The target is an ATP-binding protein, or possibly one domain of it. The site is a largely helical surface that mixes hydrophobic and charged side chains, and the binder is a nanobody, numbered sequentially along its chain.

Target: MSEKLVIRKEATLEELDSILDAVEDFGEREDWPPAVLFKAKLAIEEMGINVAKHGRVDKAPHIEITVTSDPDALTIGIEDDGRPFDPLHDAPPPDLTSPIEDRPIGGLGIHFVREMMDEMTYRHEDGKNCLALTLNRVE

Starting nanobody: QVQLQESGGGLVQPGGSLRLSCAASGDTFSIYAIGWYRQSPGKQRELVATISRYGRPFHVYSVKGRFTISRENAKNAWYLQMNSLKPEDTGVYYCHAMLLTASHSWGQGTQVTVSS

Predicted starting complex, target first:
Amino acid sequence: MSEKLVIRKEATLEELDSILDAVEDFGEREDWPPAVLFKAKLAIEEMGINVAKHGRVDKAPHIEITVTSDPDALTIGIEDDGRPFDPLHDAPPPDLTSPIEDRPIGGLGIHFVREMMDEMTYRHEDGKNCLALTLNRVE
Amino acid sequence: QVQLQESGGGLVQPGGSLRLSCAASGDTFSIYAIGWYRQSPGKQRELVATISRYGRPFHVYSVKGRFTISRENAKNAWYLQMNSLKPEDTGVYYCHAMLLTASHSWGQGTQVTVSS
Repeated sequence: MSEKLVIRKEATLEELDSILDAVEDFGEREDWPPAVLFKAKLAIEEMGINVAKHGRVDKAPHIEITVTSDPDALTIGIEDDGRPFDPLHDAPPPDLTSPIEDRPIGGLGIHFVREMMDEMTYRHEDGKNCLALTLNRVE
Repeated sequence: QVQLQESGGGLVQPGGSLRLSCAASGDTFSIYAIGWYRQSPGKQRELVATISRYGRPFHVYSVKGRFTISRENAKNAWYLQMNSLKPEDTGVYYCHAMLLTASHSWGQGTQVTVSS
């Protein structure tokens, strides 16, 4: 049976905390393996902070988190109305060889999310950034 | 590279408390998240608690309200406060680092025994 959680908030650090609490409660109710729930929360946290950082001068963007729990996988949709930003192409390449003080900061977090997810796709549609993340539950 | 050293294990009676410590050295800025795992006799290693680079803790259901993960950035140290210990908490506790390079680092483990 497929279950869905939808959360719409301003992309602020305080609202992100409430989003993560709701995702934890949802994943526990859906009996996700703890490691999968942890990965889902890390991905939402990292990408949510990126959305907050791309905020407009006069207001925080709005963010919508959609979590779909299927028997084999979970899908996390992250939509925001901020400036266009494709984390797959616009983030700086990870620099794992330079001293840490010389590394681009945002690229390492996004790189980490890409390595954790089983799938990660992006599109820009109707003035929104639309990111889709997939984690398989069979692990 | 990141090296992890656990300490604080021991023998304790049911209902007692222990505080585990994990000290990190090496390229500690590469740590994305620290976790505590445990392995009971005859069982697979299981997640107990994690804390991300942003300081947000996660505890598995079986330890919520009894265990608290925390960190002290100034010391590159992480802690697991274990209260109201039960015999089923017995096992080897491992500190685990999830690195920004998507690789993992493990400590050698510290024994926790909860017994009368």

Every structure and binding outcome here is computed, with nothing measured. Each mutant is built on the baseline, the best design so far, and compared with it.

Problem: Binder S52, in CDR2, hydrogen-bonds to target E45. What does S52R do?

Solution: The mutant comes out far behind in the prediction, with no reliable pose. Arginine could pair with glutamate, but is probably too large for this spot.

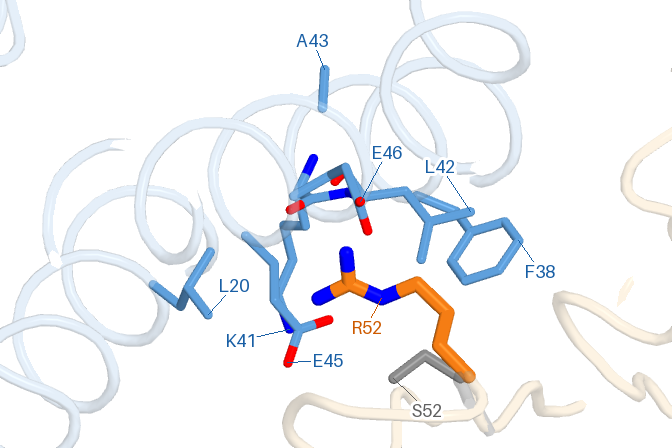
S52R overlaid on the baseline pose near target L42 and E45, with the old side chain gray, the new one orange and target residues blue. The close-ups each come from a single predicted structure, whose polar contacts are dashed; some don't hold up in repeat predictions, and the text doesn't count them.

Problem: Binder T101, in CDR3, has no stable contact with the target. Does T101S matter?

Solution: The prediction is essentially unchanged, and threonine stays. Serine makes no lasting contact either.

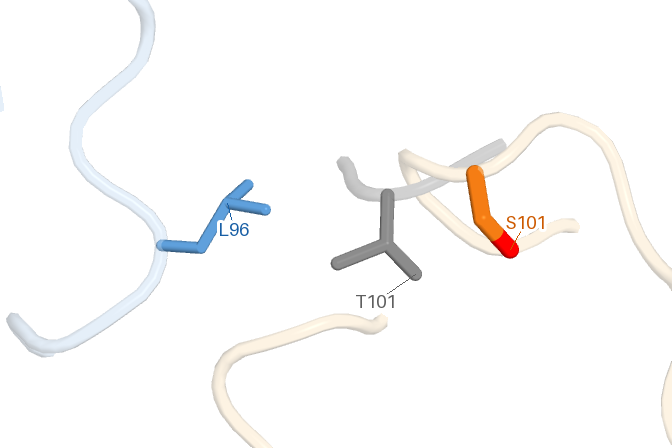
T101S beside target L96.

Problem: In the binder's CDR2, R56 forms a salt bridge with target D17 and rests against L20, while S103 in CDR3 has no regular contact. How do R56T and S103G fare together?

Solution: This mutant is expected to be a stronger binder and becomes the baseline. T56 hydrogen-bonds to target E45, the backbone of binder P57 gains a hydrogen bond to target K41, and G103 remains uninvolved. The shorter side chain may let CDR2 settle closer, though neither substitution is tested alone.

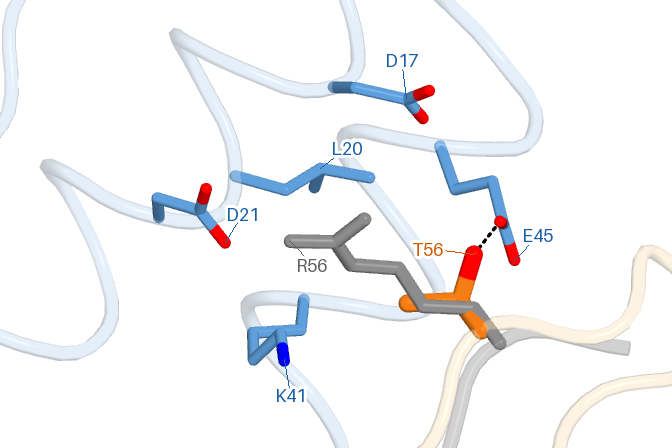
R56T with target D17, L20, K41 and E45.

Problem: Binder D27 (CDR1) touches target I100, and binder T50 (CDR2) touches target F38. What follows from D27E with T50R?

Solution: Predicted binding is far weaker, and the pose becomes uncertain. A long, charged arginine may crowd F38, but either substitution could be responsible.

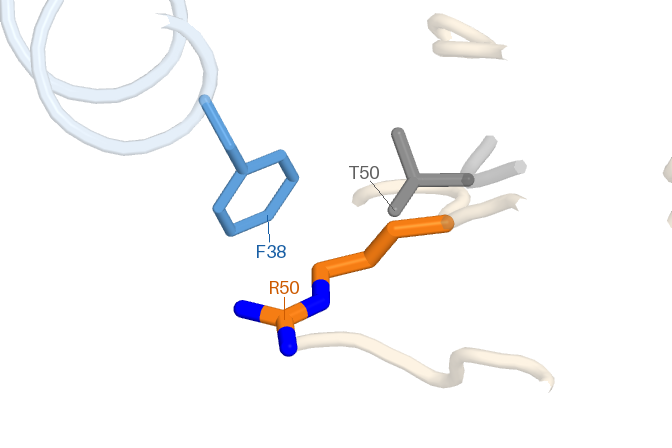
T50R beside target F38.

Problem: Binder F58, in CDR2, lies against target E24, P34, L37 and F38. What happens when F58Y adds a hydroxyl?

Solution: The mutant comes out ahead in the prediction and is carried forward. Y58 keeps all those partners and adds target K41, while binder A33 now meets F38. Tyrosine likely preserves the ring's packing while offering a polar tip to charged surroundings.

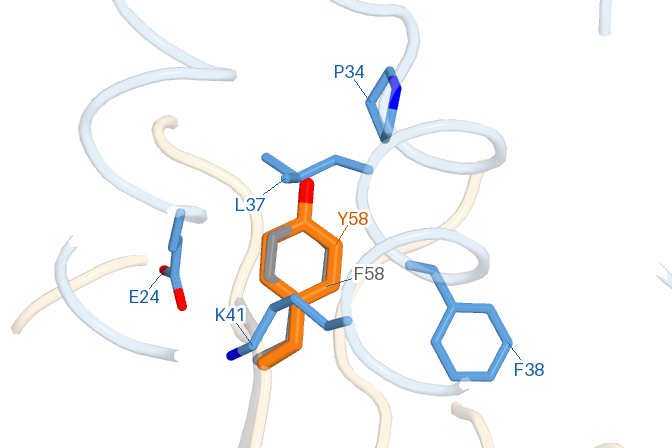
F58Y among target E24, P34, L37, F38 and K41.

Problem: Binder T101 now touches target L96. How does T101S fare in this setting?

Solution: The two designs are about level in the prediction, so the baseline stands. Serine loses the L96 contact, which apparently contributes little.

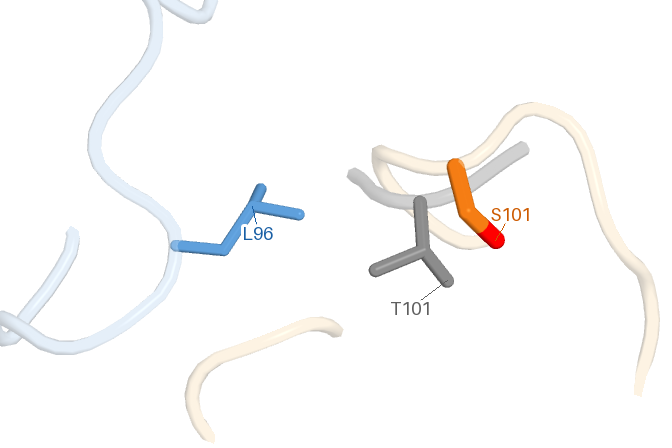
T101S near target L96.

Problem: Binder Y32, in CDR1, sits against target L42 and F112 and hydrogen-bonds to E46. What is the effect of Y32R?

Solution: A much weaker binder is expected, and no dependable pose emerges. Despite the nearby acid, arginine's charged head may fit poorly beside L42 and F112.

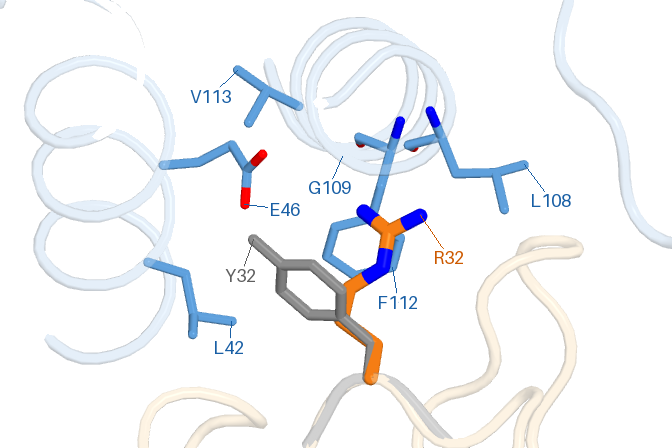
Y32R overlaid on the baseline pose near target L42, E46 and F112.

Problem: What about Y32E, which puts an acid in place of that tyrosine beside target L42, E46 and F112?

Solution: It comes out ahead in the prediction and becomes the baseline. E32 packs against all three residues, and binder framework residue L47 gains contact with target F38. A subtle reseating may help, but the contacts do not really explain the gain, since E32 brings a like charge close to E46.

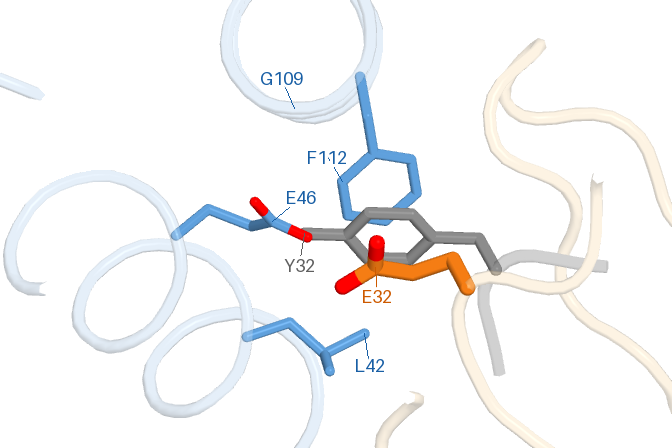
Y32E with target L42, E46 and F112.

Problem: Binder A33, in CDR1, nestles against target F38 and L42. How does A33K compare?

Solution: The prediction puts it far behind and cannot place it reliably. This hydrophobic spot probably has neither room for lysine nor a partner for its charge.

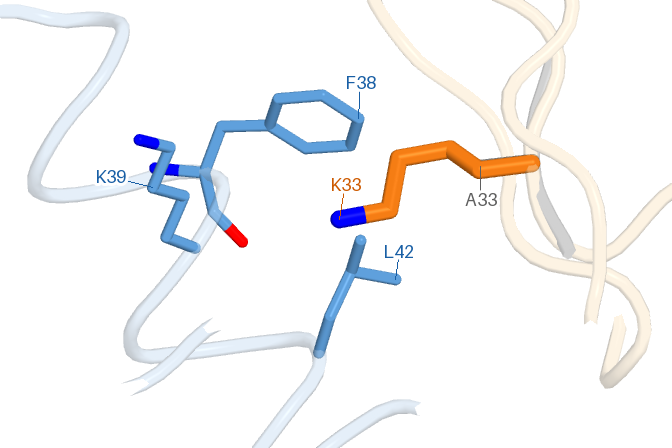
A33K overlaid on the baseline pose near target F38, K39 and L42.

Problem: Binder Y58 spans target E24, P34, L37, F38 and K41. What does Y58K do?

Solution: Expected binding is much weaker, without a settled pose. Lysine might reach E24, but it gives up the ring's broad surface and could repel K41.

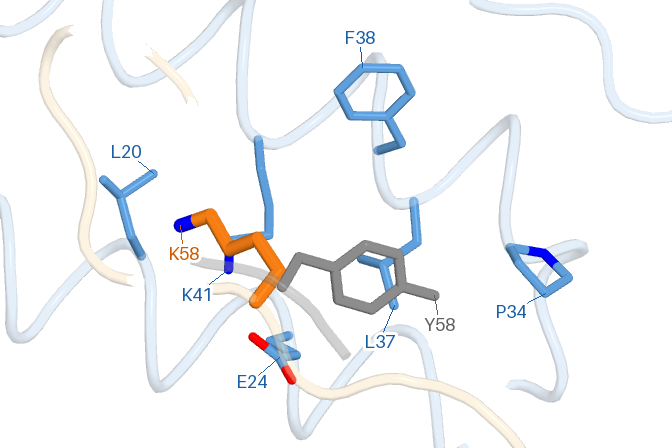
Y58K overlaid on the baseline pose near target E24, L37, F38 and K41.

Problem: Binder S52 still hydrogen-bonds to target E45. How does S52D fare?

Solution: This mutant falls far behind in the prediction, with no trustworthy pose. Aspartate likely replaces the hydrogen bond with repulsion. Taken with S52R, this suggests the position needs a small, neutral donor.

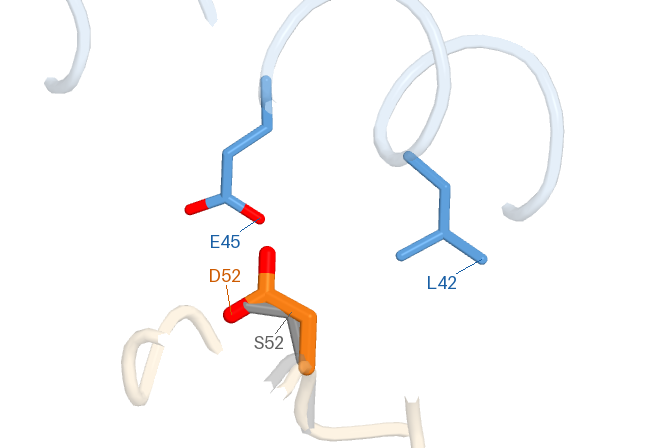
S52D overlaid on the baseline pose near target L42 and E45.

Problem: Binder E32 contacts target L42, E46 and F112. What happens when E32A trims it to a methyl group?

Solution: Predicted binding is about the same, and glutamate stays. A32 touches only F112, which binder L100 now also reaches. Lost packing may be offset by relief from repulsion with E46; either way, the acid appears dispensable.

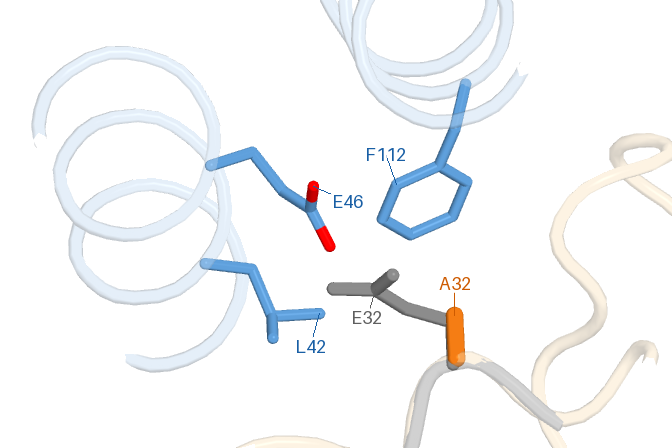
E32A with target L42, E46 and F112.

Problem: Binder E32 lies near target E46 and F112, and binder Y58 near target E24 and F38. What comes of combining E32R and Y58K?

Solution: The pair is expected to be a far weaker binder, and its placement is uncertain. Each new residue has already been heavily penalized alone, so nearby target acids seem unable to compensate for poor fit.

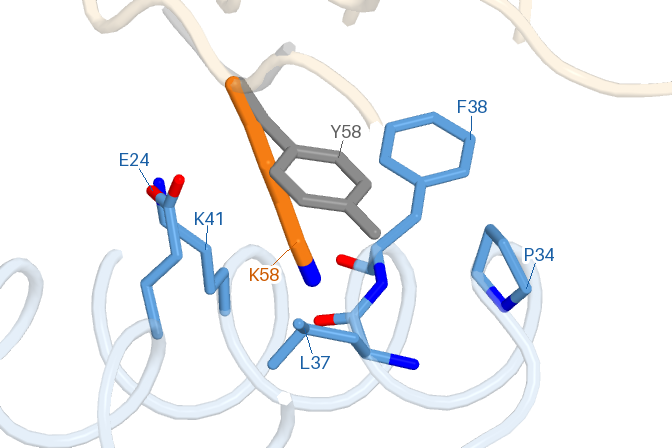
Y58K from the double mutant, overlaid on the baseline pose near target E24, F38 and K41.

Problem: Binder E32 reaches target L42, E46 and F112. What does shortening it with E32D do?

Solution: The mutant comes out far behind in the prediction and has no reliable pose. Aspartate may hold its charge against the hydrophobic residues, whereas glutamate can reach past them and alanine has no charge to bury.

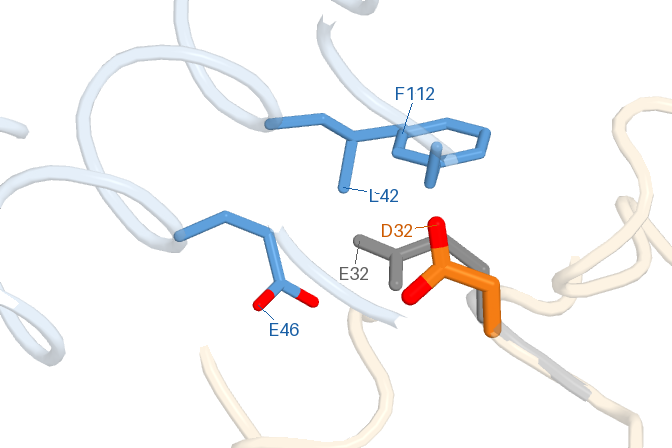
E32D overlaid on the baseline pose near target L42, E46 and F112.

Problem: Binder Y58 covers target P34, L37 and F38, along with E24 and K41. How does Y58R compare?

Solution: Much weaker binding is predicted, and the pose is unresolved. Like lysine, arginine probably cannot replace the aromatic ring and brings positive charge near K41.

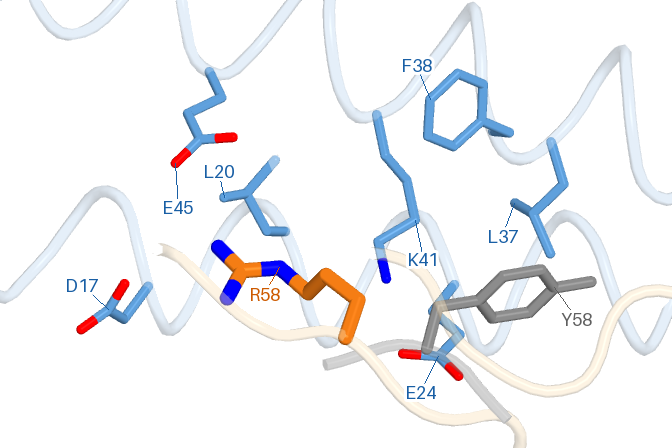
Y58R among target E24, L37, F38 and K41.

The best design carries Y32E, R56T, F58Y and S103G, and comes out far ahead of the start in the prediction, with a confidently modelled interface.

Final nanobody: QVQLQESGGGLVQPGGSLRLSCAASGDTFSIEAIGWYRQSPGKQRELVATISRYGTPYHVYSVKGRFTISRENAKNAWYLQMNSLKPEDTGVYYCHAMLLTAGHSWGQGTQVTVSS

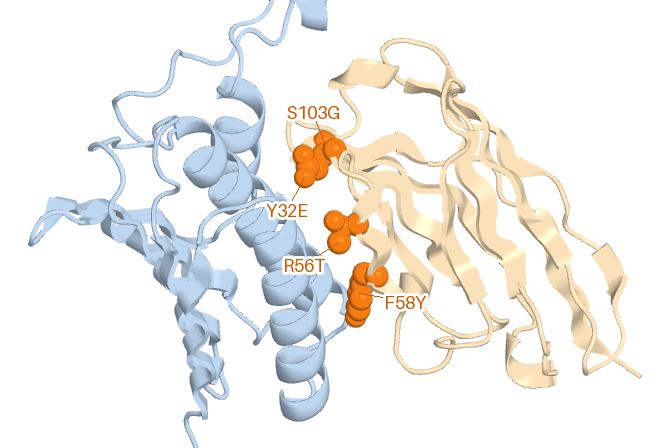
The final complex, with the target pale blue, the binder pale orange and the substituted side chains as orange spheres.

The predictions favor close, uncharged packing around target F38, supplied by binder A33, L47, T50, Y58 and M98. Position 58 does best with an aromatic ring, preferably tyrosine, and a small side chain suits position 33. Target E45 takes hydrogen bonds from the small hydroxyl side chains of binder S52 and T56. Position 32, facing target L42, E46 and F112, favors glutamate or alanine over tyrosine.

Other modelled contacts are never varied: binder R53 and Y54 engage target E46, binder K64 pairs with target E24 and E28, and binder L100 meets target I100 and L108.

The predictions disfavor lysine or arginine at 58, lysine at 33, and arginine or aspartate at 32 and 52, with arginine at 50 also suspect. On this target, fit appears to matter more than placing a positive charge beside every acid.